The target was ferrous iron transport protein A, from Rhodospirillales.

Target sequence: MDAFSAGVGAFPLMLASEGERVRVVAIGGGQGVNRKLCDLGLIPGCELMVISRNPGGQMIVGRDDLRLALGTGMAHRVMVVRLSDAPHGEGGR

Starting minibinder sequence: SPPELSEEAKEMVRMMRRFYTRVIRAEAKARGEEISEEEVRERVKRRLEQHGLGEVFDAVEAEEQ

Every structure and every change in binding described here was computed, not measured.

## Mutant 1: F19W

We began with F19W, in the binder's first helix, where F19 rested against target residues G7, A10, V25, A26 and M79. The mutant was predicted to be a far better binder than the starting design, and became the current lead. W19 kept those contacts and added a hydrogen bond to the backbone of target G7. Tryptophan offers a broader ring and an NH that phenylalanine lacks, and both probably helped.

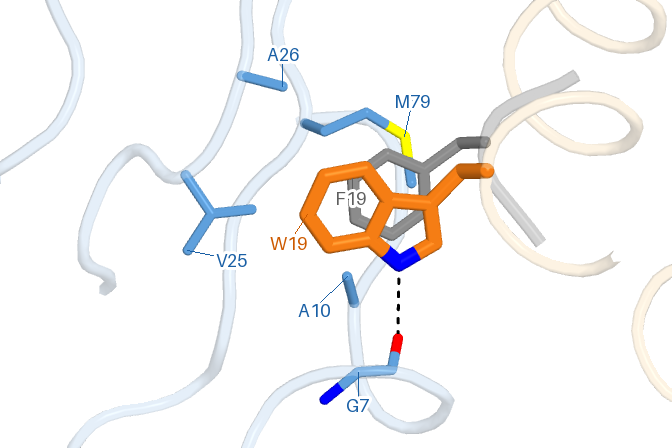
F19W among target G7, A10, V25, A26 and M79, with the old side chain gray, the new one orange and target residues blue. In every panel, a dashed line is a polar contact in that particular model; the text follows the consensus of the predictions, so the two can differ.

## Mutant 2: M12D/W19F

Next, M12D/W19F restored the phenylalanine and changed first-helix M12, which lay against target P12, M14, L15 and H76. The modelled complex appeared far less stable than the current lead's. No reliable binding arrangement emerged. Putting a charge in a greasy patch and giving up the tryptophan could both have contributed.

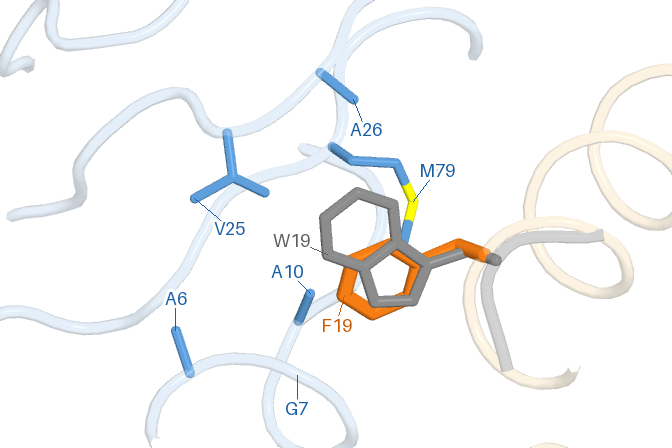
W19F, overlaid on the earlier design's pose, with target G7, A10, V25, A26 and M79.

## Mutant 3: H51Y

Over in the binder's second helix, H51Y replaced a histidine touching target F11 and L15. Relative to the current lead, the predicted interaction was neither stronger nor weaker, so H51 stayed. Tyrosine met the same residues, suggesting that either ring could cover this spot.

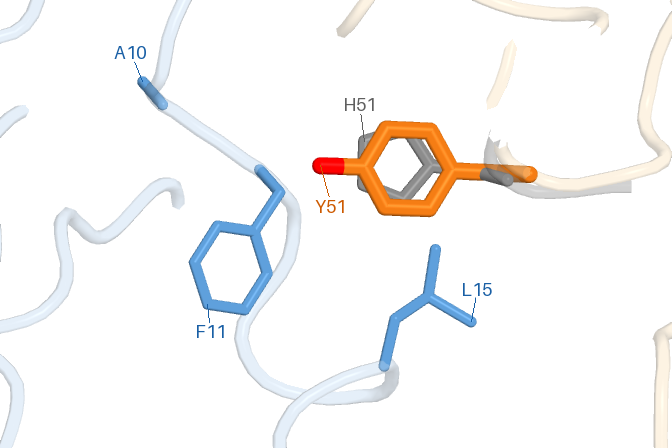
H51Y beside target A10, F11 and L15.

## Mutant 4: M12I/M16Q

M12I/M16Q changed two first-helix methionines. Both touched target P12, and M12 also reached target M14, L15 and H76. Of the mutant and the current lead, the better predicted binder was the lead, by a wide margin. The mutant could not be placed with confidence. Branched isoleucine may have fitted poorly, or polar glutamine may have weakened the hydrophobic cover.

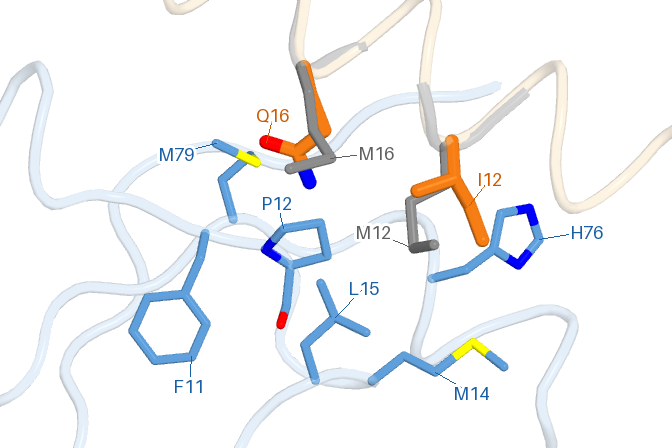
M12I/M16Q, overlaid on the earlier design's pose, with target P12, M14, L15 and H76.

## Mutant 5: E11Y

E11Y replaced a first-helix glutamate that hydrogen-bonded to target H76 and formed a salt bridge with target R77. In the prediction, this mutant seemed to bind about as strongly as the current lead, and it was not kept. Y11 leaned on R77 and hydrogen-bonded to the backbone of target G29, perhaps an even trade.

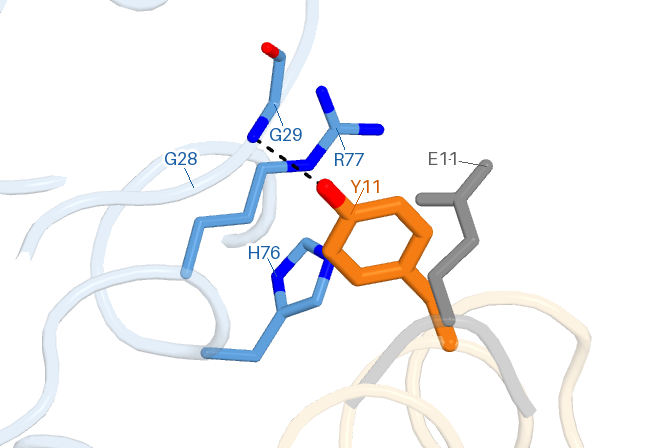
E11Y with target G28, G29, H76 and R77.

## Mutant 6: W19Y/I24F

W19Y/I24F altered the tryptophan bonded to target G7's backbone, along with a first-helix isoleucine that only grazed target V8. The pair was expected to make a much poorer binder than the current lead. There was no trustworthy pose to inspect. Tyrosine may have failed to reproduce tryptophan's fit, though added bulk at binder position 24 could also have hurt.

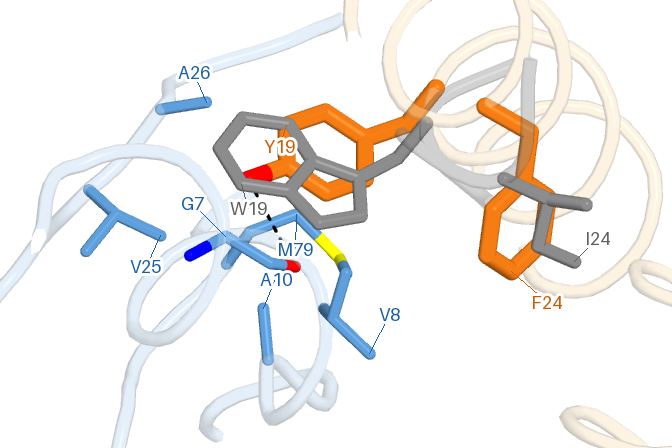
W19Y/I24F with target G7, V8, A10, V25, A26 and M79.

## Mutant 7: E11R

E11R reversed the charge of the binder glutamate that engaged target H76 and R77. With it, the computed complex appeared less stable than the current lead's. R11 hardly reached H76 and the salt bridge was gone, although binder M16 picked up target L15. Since tyrosine had given up that bridge at no net cost, repulsion from R77 was the likelier explanation.

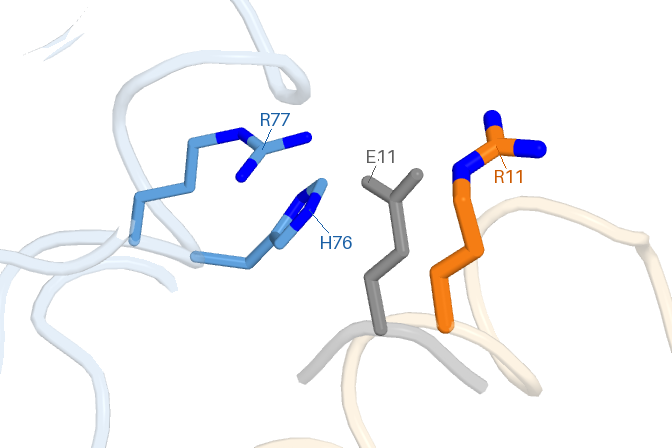
E11R beside target H76 and R77.

## Mutant 8: E11D

E11D kept the negative charge facing target H76 and R77, on a side chain one carbon shorter. It left the predicted interaction about as strong as the current lead's, and E11 stayed. D11 only brushed those two residues, which again suggested that the glutamate's bonds were dispensable.

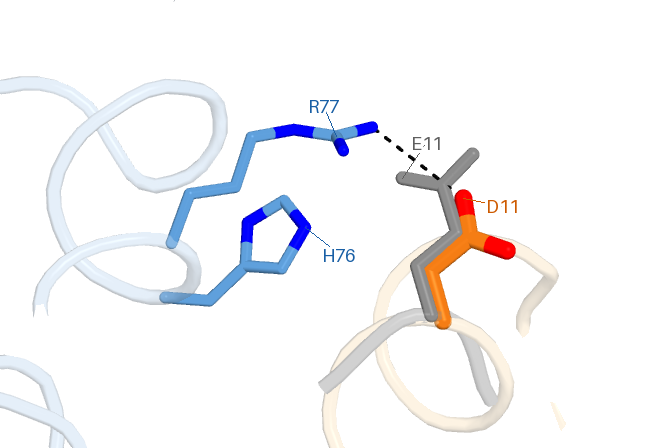
E11D beside target H76 and R77.

## Mutant 9: M12A/A26S

M12A/A26S trimmed the methionine lying on target P12, M14, L15 and H76, and changed a first-helix alanine that skimmed target F4. Between this mutant and the current lead, the prediction strongly favored the lead as the binder. No dependable pose was found. I would suspect the lost methionine packing, though the serine was never tested alone.

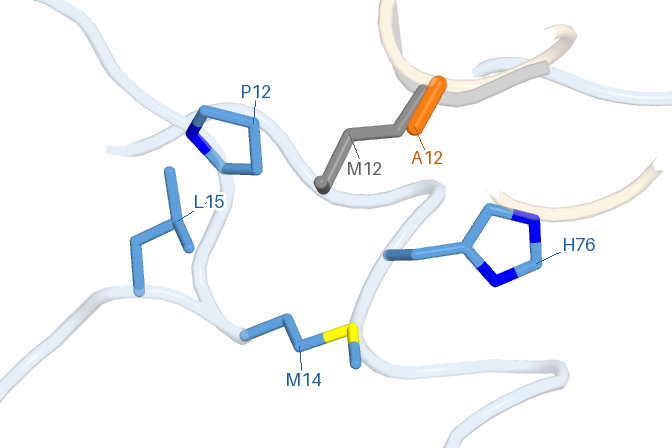
M12A, overlaid on the earlier design's pose, with target P12, M14, L15 and H76.

## Mutant 10: E8Q/V23I

E8Q/V23I acted toward opposite ends of the first helix. E8 hydrogen-bonded to target T72 and lay against H76, while V23 touched target G7. The mutant was predicted to bind less strongly than the current lead. Q8 touched T72 without the hydrogen bond, I23 spread across target F4, G7 and V8, and binder R47 gained a hydrogen bond to V8's backbone. Those extra contacts brought no net benefit, and the cause of the decline remained unclear.

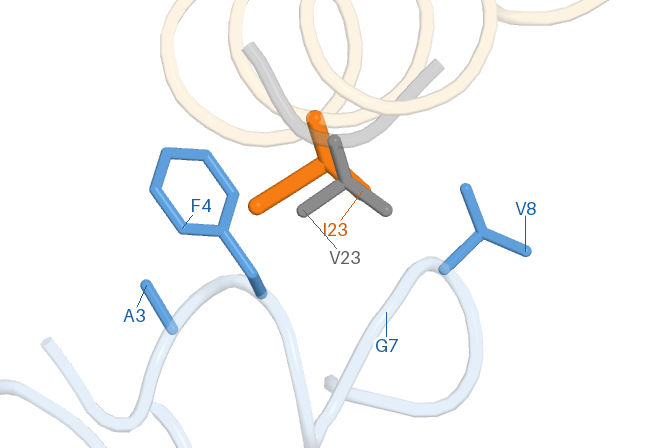
V23I with target A3, F4, G7 and V8.

## Mutant 11: E8Y/Y20F

E8Y/Y20F changed the glutamate at target T72 and H76, plus a first-helix tyrosine that touched target V8 and hydrogen-bonded to the backbone of target A10. The result was computed to be a far poorer binder than the current lead. Its placement was uncertain. Removing Y20's hydroxyl may have cost that backbone bond, or a ring at binder position 8 may have crowded the site.

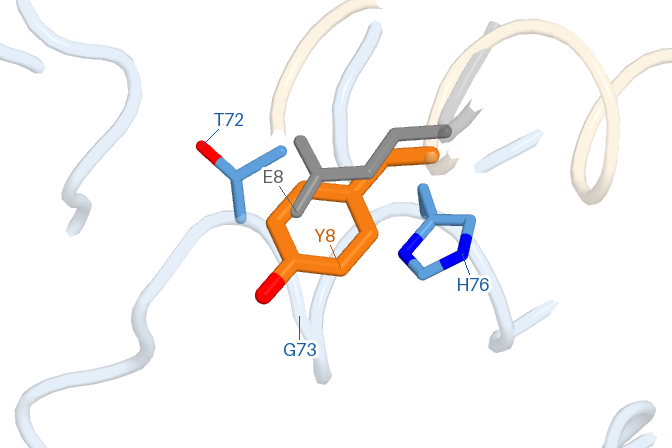
E8Y with target T72, G73 and H76.

## Mutant 12: M12Q

M12Q changed only the binder methionine nestled among target P12, M14, L15 and H76. Carrying it, the modelled complex looked much less stable than the current lead's, and had no well-defined pose. Here we had position 12 in isolation. Glutamine is close to methionine in size but polar, so this patch probably needed a hydrophobic partner.

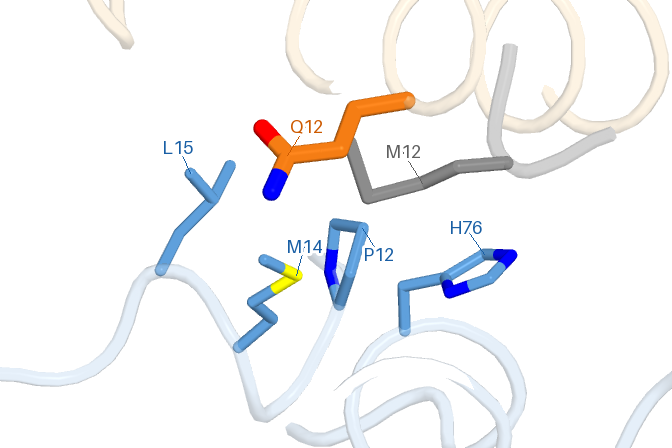
M12Q with target P12, M14, L15 and H76.

## Mutant 13: V23T

V23T swapped a methyl for a hydroxyl on the binder valine facing target G7. Relative to the current lead, it made the expected interaction neither stronger nor weaker, and was not carried forward. T23 touched target G7 and V8, and its valine-like shape apparently sufficed.

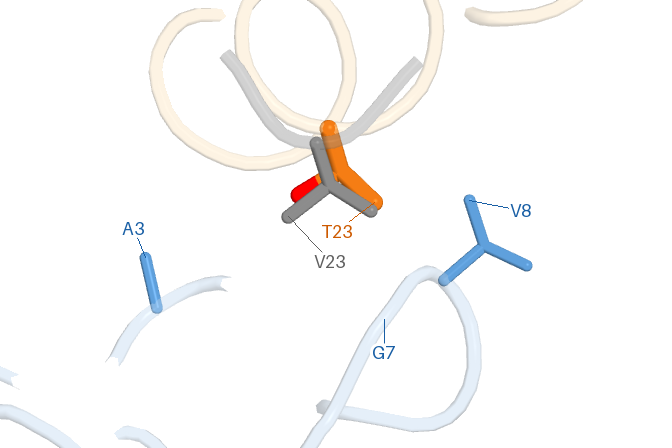
V23T with target A3, G7 and V8.

## Mutant 14: E8D/E11W

E8D/E11W replaced two binder glutamates, the first contacting target T72 and H76, the second target H76 and R77. Of the mutant and the current lead, the better predicted binder was the mutant, by far. It became the current lead, with W19 retained.

D8 lay against target G73 and H76 and took over the salt bridge to R77. W11 covered target G29, G30 and R77 and hydrogen-bonded to the backbone of target G28. Glycines leave their backbone accessible, which plausibly suited a broad, flat ring. The substitutions may have cooperated, but neither was tested alone.

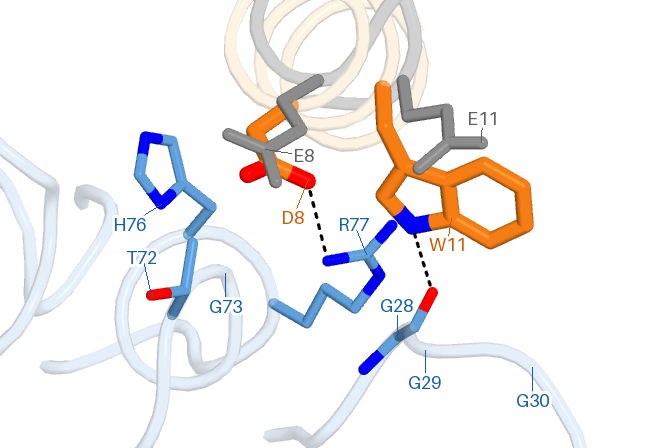
E8D/E11W with target G28, G29, G30, T72, G73, H76 and R77.

## Mutant 15: W11E/M12Y

W11E/M12Y took the tryptophan off the target's glycine loop and put a tyrosine where methionine met target P12, M14, L15 and H76. As modelled, the mutant seemed to bind far less strongly than the current lead. No convincing arrangement emerged, so lost loop contacts and an ill-fitting rigid ring were both possible reasons.

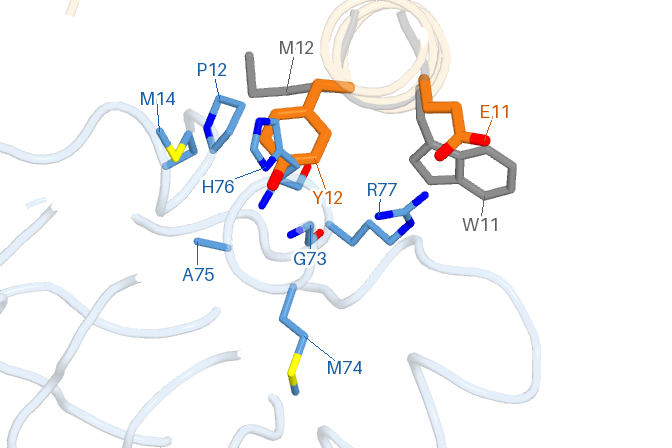
W11E/M12Y, overlaid on the earlier design's pose, with target P12, M14, H76 and R77.

## Mutant 16: V23E

V23E put a glutamate where the binder's valine met target G7. It was predicted to make a far poorer binder than the current lead, with no reliable pose. Threonine had been tolerated here, so the trouble was probably charge or length against a largely nonpolar stretch of the target.

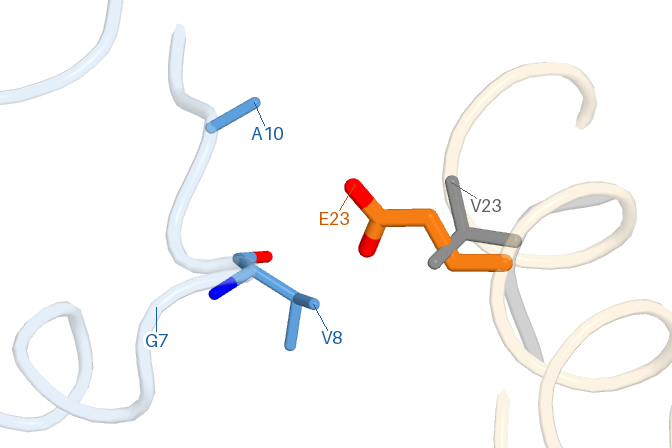
V23E with target G7, V8 and A10.

## Mutant 17: W11E/V23N

W11E/V23N replaced the tryptophan on target G28, G29, G30 and R77, and the valine on target G7. The computed complex appeared far less stable than the current lead's. E11 formed a salt bridge with R77 but left the glycines uncovered, while N23 still touched G7. Binder D8 lost its bridge to R77 and its contact with target G73, and binder M15 lost target G28. These losses probably mattered, though asparagine may have added to the cost.

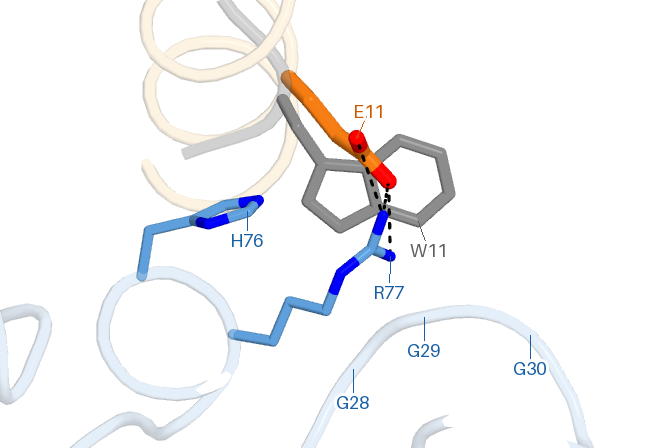
W11E with target G28, G29, G30, H76 and R77.

## Mutant 18: M15F

M15F changed a first-helix methionine lying among target P12, G28, R77 and M79. Relative to the current lead, it made the predicted interaction weaker. F15 kept all those partners except P12. Binder D8 lost target G73 and the R77 salt bridge, binder W11 traded target G30 for H76, and binder M16 gained target L15. The stiffer ring may have nudged its neighbors out of place.

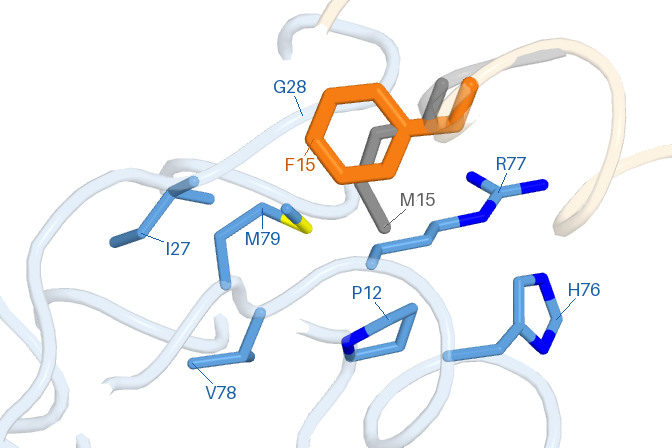
M15F with target P12, G28, H76, R77 and M79.

## What the predictions favored

The best design overall was mutant 14, carrying E8D/E11W/F19W. It was predicted to bind far better than the starting design, with a confidently modelled interface.

Final sequence: SPPELSEDAKWMVRMMRRWYTRVIRAEAKARGEEISEEEVRERVKRRLEQHGLGEVFDAVEAEEQ

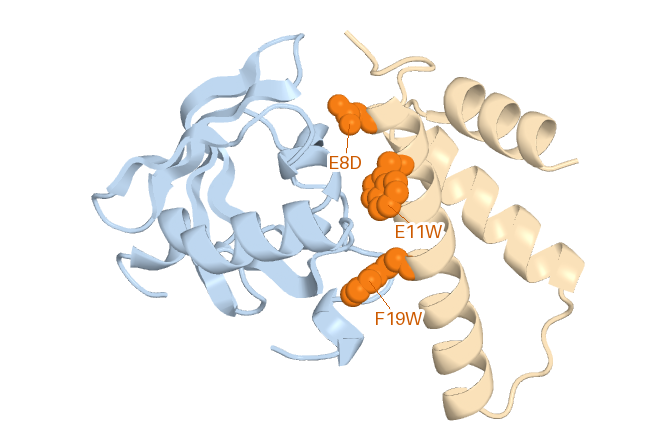
The whole final complex, with the target pale blue, the binder pale orange and side chains that differ from the start as orange spheres.

So what did this target want from a binder? The predictions favored a first helix with a hydrophobic middle, flanked by tryptophans that hydrogen-bonded to the target's backbone. W19, at target G7, was the clearest single gain. W11, on the glycine loop, was favored together with D8, which paired with target R77.

Between the tryptophans, flexible methionines were preferred at binder positions 12 and 15. Every mutant that changed M12 fared far worse, although only M12Q isolated it. Binder position 23 suited a small, uncharged side chain such as valine or threonine, and position 51 accepted histidine or tyrosine. Binder M16, Y20 and R47 completed the interface, but their individual worth went untested.

The predictions argued against a polar side chain at binder position 12, a positive charge at 11, a rigid ring at 15 and a long acidic side chain at 23.